The target was the Activator of Hsp90 ATPase homologue 1/2-like C-terminal domain-containing protein from a Candidatus Lokiarchaeota archaeon: MPKIAGNIKIETNPEKIYNILTDGEQTVKWNPIVNEITVLEEHKYLLKSTIGDMTINKIESVKDVYIKWRMEQSDLHSMGYILEEKLPISKVELWVEFEDKKFKKQFKEAANLTLEGLKKYIDYIEAGGNILEYKKQ

The starting design was an 82-residue minibinder: SIDYSGMSEEELEETLIEESQKYFAENYNEEEDEDENYEYDDDVTSFAHLPKLKRLRALRSQYFRTRDPSLLNAMADVLNAQ

Modelled complex:
């Protein structure tokens, strides 16, 4: 099964990143590829995104370390984040597993936009920005 | 695989530290010192273990910072997953 990953450094601790990543309702505020999110159940969401509509389930997580999501009704199979503290920064890996190689470029671009969006949001918060005024870029 | 049931916390810690070090030694850390975006090659066996390797490293690092015993159990689960 084809797999890609992207990495980014964010000047914060893994707990802050983990809390943002696990708050599904917050995702639309920061993730440029997510247009709309609907809570279906605890840990289960319907996403409307630039790469298609899908249902996502959080199937595995360890607090402040990693999260794994399983997707349904999508060419995406699974994705996740791995967080590692490297003071004064955290390294964030976003990996994506998918069925058809023809989507590799599209999913790599989406993963990079996601990581860049996450960093911009967190950098804004760390600089004392008001979350209610944040506009994703 | 190792049966971790019945171990004391000290025995579990010692065993998992040793087993994780052995796993790292066997599975090359191709991306550890490179702080770059990279692509997994779906045809390259050297990348087949990267999520497991990176999860294990992140868990071990967090365990040493927090000493939360639930992280030892998570390490055991990762090491026993195939």
């Amino acid at each position: 099964m084809p797999k890609i990953a992207g990495n980014i450094k964010i000047e914060t601790n893994p707990e802050k990143i983990y809390n943002i990543l696990t708050d599904g309702e917050q995702t639309v505020k920061w993730n440029p590829i997510v247009n709309e999110i609907t809570v279906l159940e605890e840990h289960k969401y319907l996403l409307k995104s630039t790469i298609g509509d899908m249902t996502i389930n959080k199937i595995e997580s360890v607090k402040d370390v990693y999260i794994k999501w399983r997707m349904e009704q999508s060419d995406l199979h699974s994705m996740g984040y791995i967080l590692e503290e490297k003071l004064p920064i955290s390294k964030v890996e976003l990996w994506v597993e998918f069925e058809d190689k023809k989507f590799k470029k599209q999913f790599k671009e989406a993963a990079n936009l996601t990581l860049e969006g996450l960093k911009k949001y967190i950098d804004y918060i760390e600089a004392g920005g008001n979350i209610l005024e944040y506009k994703k870029q | 695989s190792i049966d971790y049931s019945g171990m004391s916390e000290e025995e579990l810690e010692e065993t998992l530290i040793e087993e994780s070090q052995k796993y790292f030694a066997e599975n090359y850390n191709e991306e550890e010192d490179e702080d770059e975006n990279y692509e997994y090659d779906d045809d390259v066996t050297s990348f087949a273990h990267l999520p497991k390797l990176k999860r294990l490293r992140a868990l071990r690092s967090q365990y040493f910072r927090t000493r939360d015993p639930s992280l030892l159990n998570a390490m055991a689960d990762v090491l026993n997953a195939q």

The site lay mainly along the target's strands. A short binder strand and its preceding loop met target Lys3, Ala5 and Asn7, near Lys104 and Lys108. The binder's second helix covered a hydrophobic patch of target Val62, Val65, Tyr66 and Ile82, bordered by acidic Glu84, Glu85 and Glu93.

Every structure and binding effect described here was predicted by computation, not measured. All swaps were in the binder, and each variant was compared with the parent sequence, the best design up to that point.

## Variant 1

In p.Asp35Thr/p.Arg57Met, loop residue Asp35 had made no lasting contact, while helical Arg57 had formed a salt bridge with target Glu84. The predicted effect was negative. No reliable structure emerged, though losing the charge pair may have contributed.

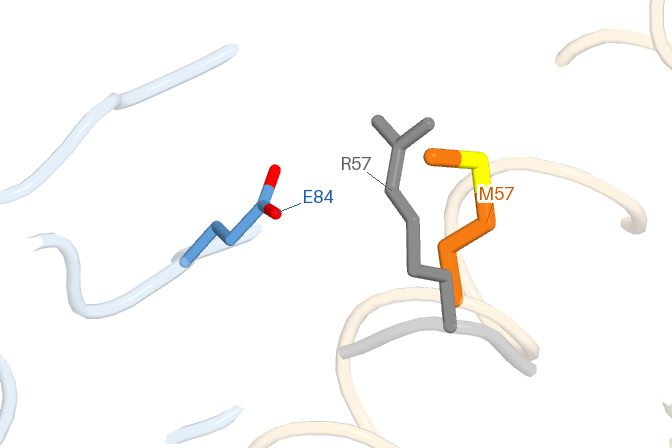
The p.Arg57Met swap beside target Glu84, with the old side chain gray, the new one orange and target residues blue. In every panel, a dashed line is a polar contact in that particular model; the text goes by what most predictions agree on, which may be fewer bonds.

## Variant 2

The swaps p.Glu36Ala/p.Arg55Ala shortened a loop residue that grazed target Asn7 and a helix residue that rested on target Tyr66 and Ile82. The predicted effect was neutral. The binder's placement was uncertain, but neither long side chain seemed essential.

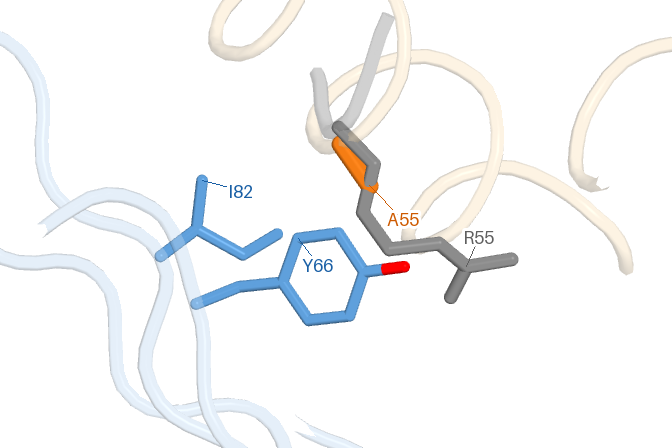
The p.Arg55Ala swap with target Tyr66 and Ile82.

## Variant 3

With p.Arg57Lys/p.Arg65Asn, the arginines paired with target Glu84 and Glu85 were both replaced. This had a negative predicted effect and left the complex poorly defined. Asparagine lacks arginine's reach and charge, a possible cause that could not be separated from the lysine swap.

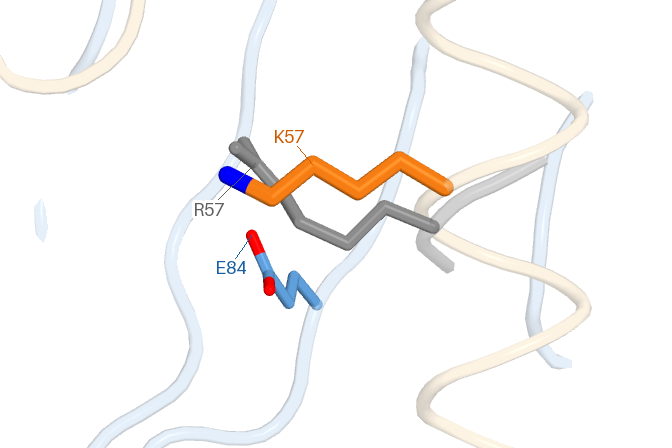
The p.Arg57Lys swap with target Glu84.

## Variant 4

Next, p.Arg55Met/p.Arg57Tyr removed the positive charges over target Tyr66 and Ile82 and beside target Glu84. The predicted effect was neutral, with no dependable structure to explain it. Evidently, giving up Arg57 did not always carry a net cost.

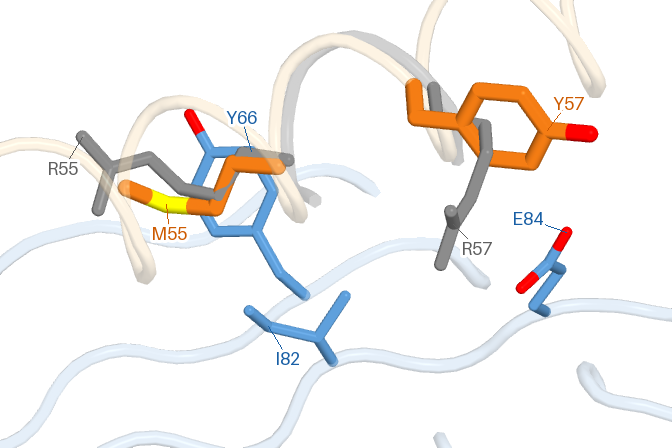
The p.Arg55Met/p.Arg57Tyr swaps with target Tyr66, Ile82 and Glu84.

## Variant 5

Both sites in p.Arg55His/p.Leu59Met faced the hydrophobic patch, Arg55 touching target Tyr66 and Ile82, and Leu59 touching target Val62, Val65 and Tyr66. The prediction came out negative. The new side chains may have fitted the patch poorly, but the model was too uncertain to tell.

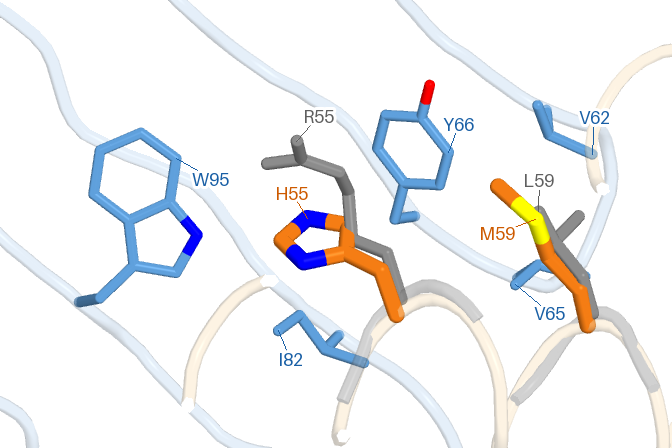
The p.Arg55His/p.Leu59Met swaps with target Val62, Val65, Tyr66, Ile82 and Trp95.

## Variant 6

In p.Glu31Asp/p.Asn37Ile/p.Gln62Thr, Glu31 had no regular partner, Asn37 had hydrogen-bonded to the backbone of target Asn7, and Gln62 had leaned on target Val65. The predicted effect was negative, and the binder could not be placed reliably. Isoleucine's side chain cannot hydrogen-bond, which was one plausible contributor.

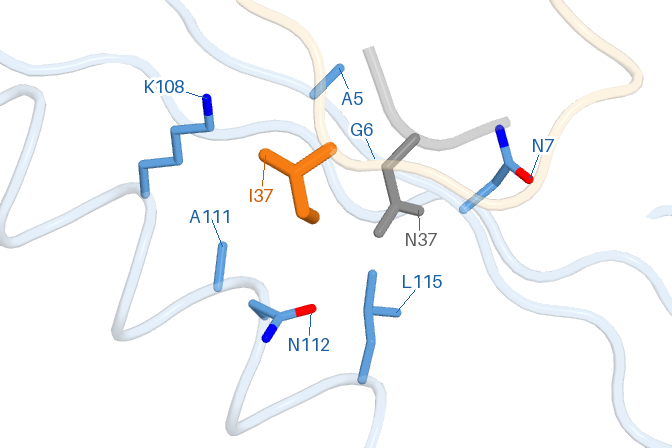
The p.Asn37Ile swap amid target residues including Ala5, Gly6, Asn7 and Lys108.

## Variant 7

The pair p.Asn37Asp/p.Glu39Asp altered the same link to target Asn7 and a strand glutamate that bridged to target Lys104 and Lys108. Together they were neutral in predicted effect. Asp37 kept the hydrogen bond, touched target Ala5 and Gly6, and paired with Lys108, while the shorter Asp39 kept Lys104 and met target Ile4. The Lys108 bridge had apparently just changed hands.

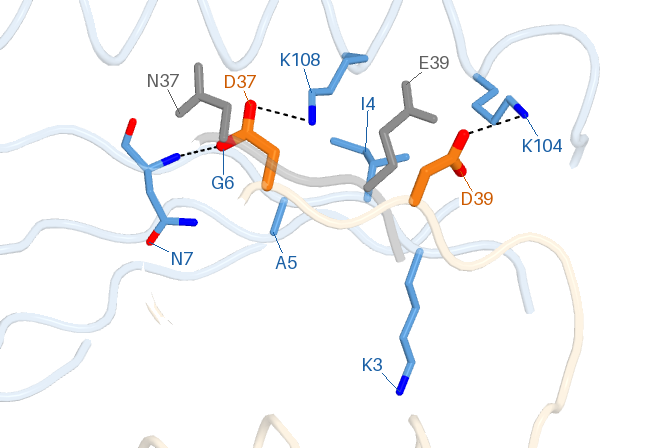
The p.Asn37Asp/p.Glu39Asp swaps with target residues including Asn7, Lys104 and Lys108.

## Variant 8

In the second helix, p.Ala48Lys/p.Pro51Ala changed an alanine without a lasting partner and a proline lying against target Lys3. The predicted effect was neutral. Neither new residue held on to the target, suggesting that the proline's contact had been worth little.

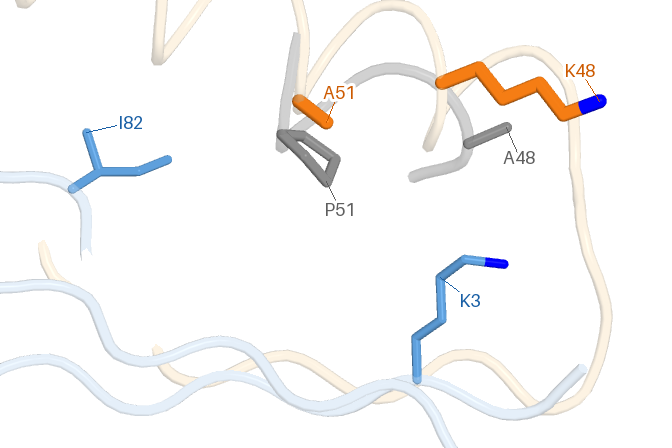
The p.Ala48Lys/p.Pro51Ala swaps with target Lys3 and Ile82.

## Variant 9

The set p.Arg57Lys/p.Ala58Val/p.Arg65Asn revisited the partners of target Glu84 and Glu85 and enlarged Ala58, which had brushed target Val65, Ile82 and Leu83. A negative effect was predicted, without a trustworthy structure. Valine had not rescued the arginine swaps of variant 3.

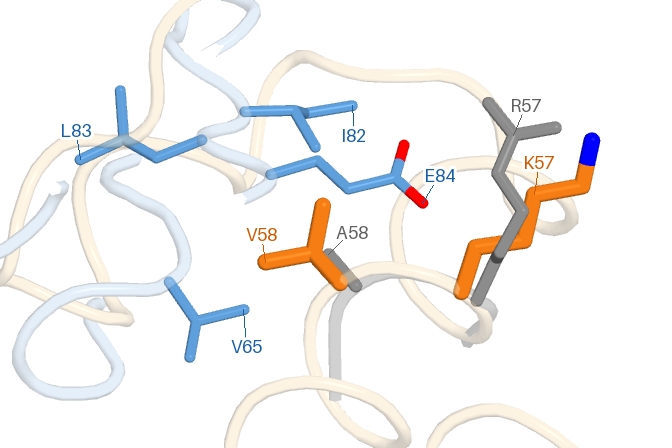
The p.Arg57Lys/p.Ala58Val swaps, overlaid on the parent's pose, with target Val65, Ile82, Leu83 and Glu84.

## Variant 10

In p.Arg55Ile/p.Gln62His, the arginine had lain on target Tyr66 and Ile82, and the glutamine on target Val65. The predicted effect was strongly positive, and this became the parent sequence.

Ile55 covered the same residues without bringing a charge to a greasy surface. His62 kept Val65 and added hydrogen bonds to target Asp64 and Glu85. Nearby, binder Arg65 gained a salt bridge with target Glu15 and contact with target Leu87, though binder Leu59 left Tyr66. A hydrophobic center with a hydrogen-bonding rim probably suited this surface, but neither swap was tested alone.

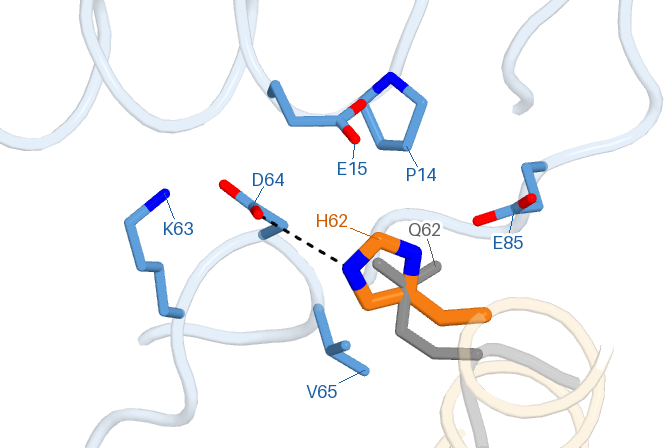
The p.Gln62His swap with target residues including Asp64, Val65 and Glu85.

## Variant 11

The swaps p.Pro51Gln/p.Ser61Arg replaced helix residues that now only skimmed the target, Pro51 near Lys3 and Ile82, and Ser61 near Glu84 and Glu85. Their predicted effect was positive, and both were carried forward.

Gln51 reached target Trp95. Arg61 lay along target Glu84, Glu85 and Lys86, forming a salt bridge with Glu84 despite the lysine's like charge. Binder Phe47 also settled against target Lys3, Trp95 and Glu97. Longer side chains likely helped by spanning gaps that the short ones had left.

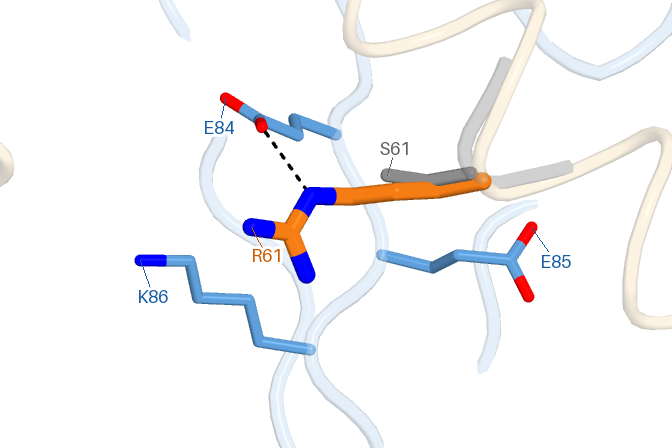
The p.Ser61Arg swap with target Glu84, Glu85 and Lys86.

## Variant 12

Before p.Asn37Asp/p.Val44Asp/p.Leu59Ile, Asn37 had touched target Gly6 and bonded to the Asn7 backbone, Val44 had rested on target Lys3, and Leu59 on target Val62 and Val65. The predicted effect was positive, making this the new parent sequence.

Asp37 added a further hydrogen bond to Asn7 and took over target Lys108 from binder Glu39. Asp44 paired with Lys3, although acidic target Glu97 was close, and Ile59 retained only Val65. Better charge matching may explain the gain, but Asp37 had also appeared in the neutral variant 7, so the credit remained unassigned.

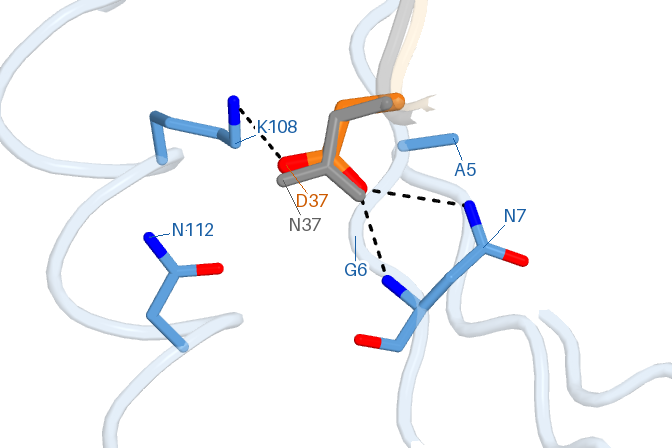
The p.Asn37Asp swap with target Ala5, Gly6, Asn7, Lys108 and Asn112.

## Variant 13

With p.Asp44Ser/p.Phe47Leu/p.Lys54Leu, the partner of target Lys3 was changed, along with the ring on target Lys3 and Trp95 and the lysine that touched target Ile82 and bridged to Glu93. Here the predicted effect was negative. Ser44 and Leu47 made no lasting contact, and Leu54 only grazed the surface. A new hydrogen bond from binder Gln51 to Lys3 apparently could not repay the lost charge pairs and ring packing.

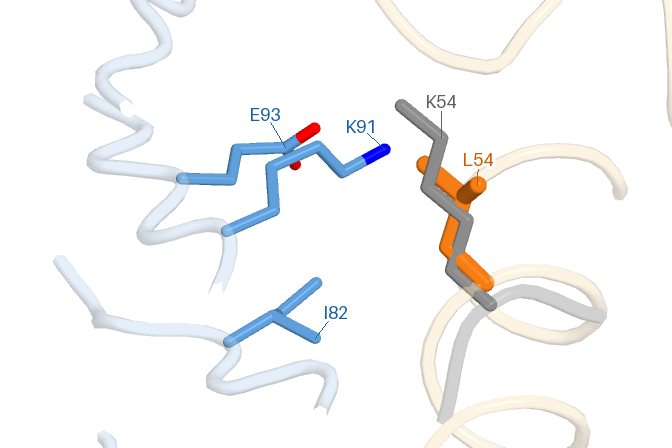
The p.Lys54Leu swap with target Ile82, Lys91 and Glu93.

## Variant 14

In p.Phe47Met/p.Leu71Gly, Phe47 had sat against target Lys3 and Trp95, while third-helix Leu71 had lightly touched target Val62, Lys63 and Val65. The predicted effect was negative. Neither replacement engaged the target, and the salt bridges from binder Glu39 and Asp44 disappeared. As with leucine, a nonaromatic residue at 47 seemed unable to replace the ring, although glycine may also have loosened its helix.

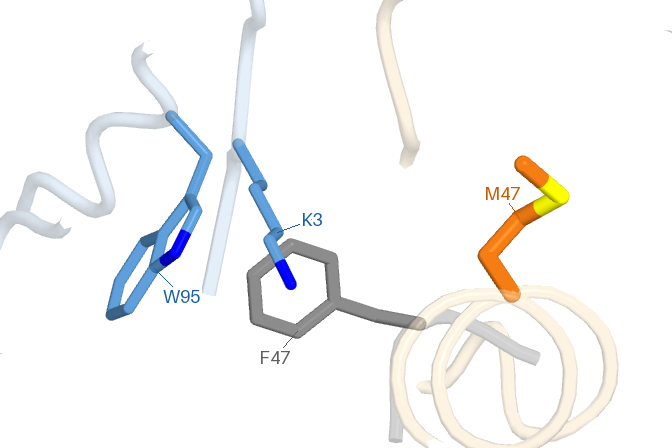
The p.Phe47Met swap with target Lys3 and Trp95.

## Variant 15

The swaps p.Ser46Glu/p.Leu50Lys put charges at second-helix positions that had no persistent target contact. Their predicted effect was neutral, and the parent sequence stayed. The new residues found no partners either, which probably explained the indifference.

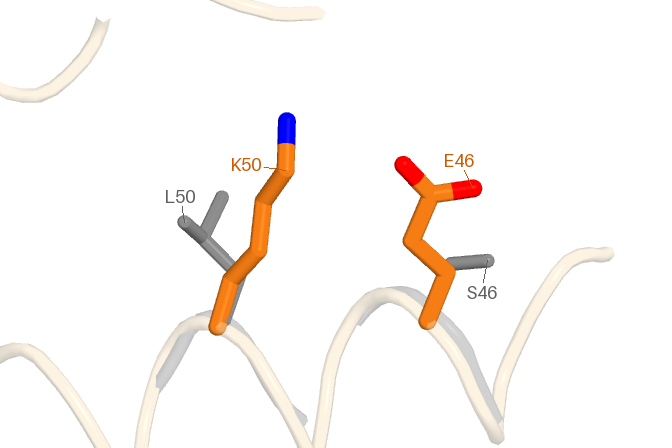
The p.Ser46Glu/p.Leu50Lys swaps, with no target residue near enough to draw.

## Variant 16

In p.Tyr40Phe/p.Arg65Lys, strand residue Tyr40 had touched target Lys3 and paired with its backbone, while Arg65 had bridged to target Glu15 and Glu85 and touched Leu87. The predicted effect was again neutral. Phe40 preserved the tyrosine's contacts, so the hydroxyl looked dispensable. Lys65 lost Leu87 but kept the salt bridges, suggesting that charge mattered most there.

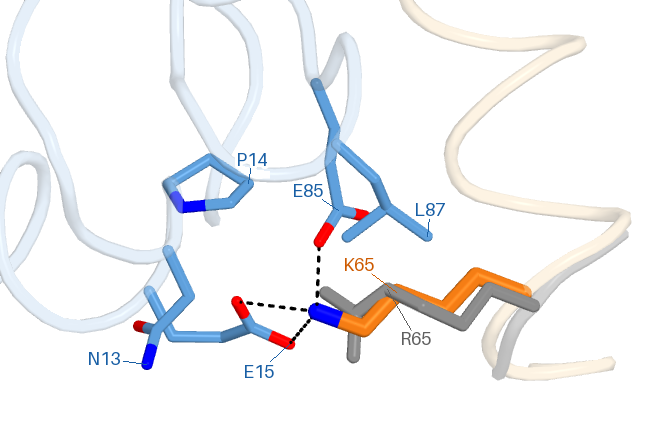
The p.Arg65Lys swap with target Asn13, Pro14, Glu15, Glu85 and Leu87.

## Variant 17

The pair p.Ala58Ser/p.Arg65Phe changed an alanine resting on target Glu84 and the arginine held by target Glu15 and Glu85. The predicted effect was strongly negative. Ser58 added a hydrogen bond to the backbone of target Leu83, but Phe65 kept only target Leu87, and binder His62 lost its hydrogen bond to Glu85. Removing the positive charge was the likelier cause, consistent with the tolerated lysine and the unfavorable Asn65 variants, though this swap was never isolated.

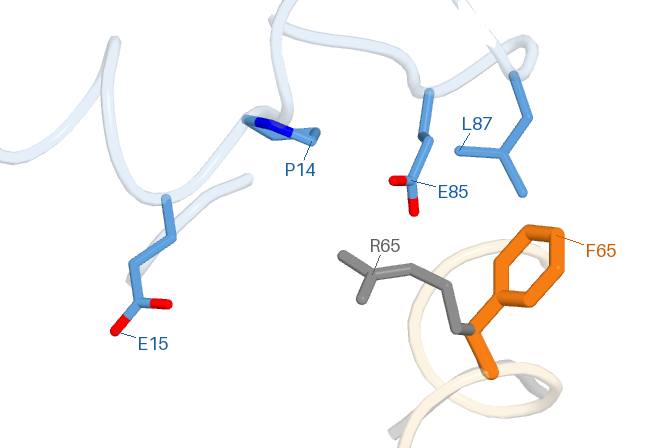
The p.Arg65Phe swap with target Pro14, Glu15, Glu85 and Leu87.

## The design and its target

The best design overall was variant 12, which also carried the swaps of variants 10 and 11: SIDYSGMSEEELEETLIEESQKYFAENYNEEEDEDEDYEYDDDDTSFAHLQKLKILRAIRRHYFRTRDPSLLNAMADVLNAQ

Its interface was modelled with confidence, and its predicted effect relative to the starting design was strongly positive.

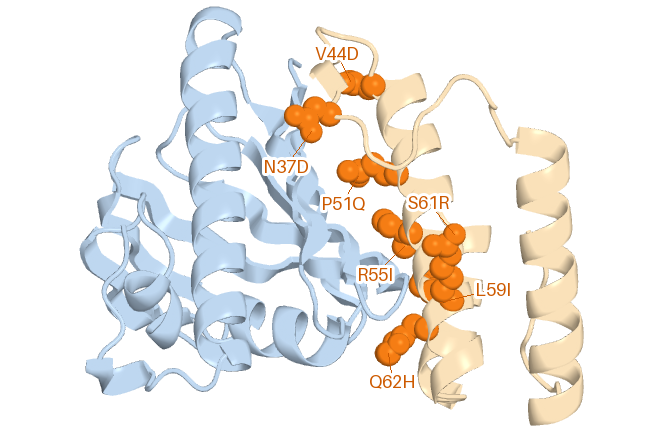
The final complex, with the target pale blue, the binder pale orange and side chains that differ from the start as orange spheres.

The predictions favored an acidic binder loop and strand facing the target's lysines. Binder Tyr38 and an aromatic residue at 40 paired backbone to backbone with target Ala5 and Lys3, while binder Asp37, Glu39 and Asp44 met target Lys108, Lys104 and Lys3.

Along the second helix, they favored Phe47 and Gln51 against target Trp95, isoleucines at 55 and 59 over the hydrophobic patch, and His62 bonding to target Asp64 and Glu85. The acidic border suited long, positive side chains: binder Lys54 for target Glu93, Arg57 and Arg61 for target Glu84, and arginine or lysine at 65 for target Glu15 and Glu85.

Because swaps came in groups, these preferences remained inferences. The predictions argued against an uncharged residue at 65, losing the ring at 47, and stripping the charges from 44 and 54, while positions 46, 48 and 50, which made no lasting contact, offered little to gain.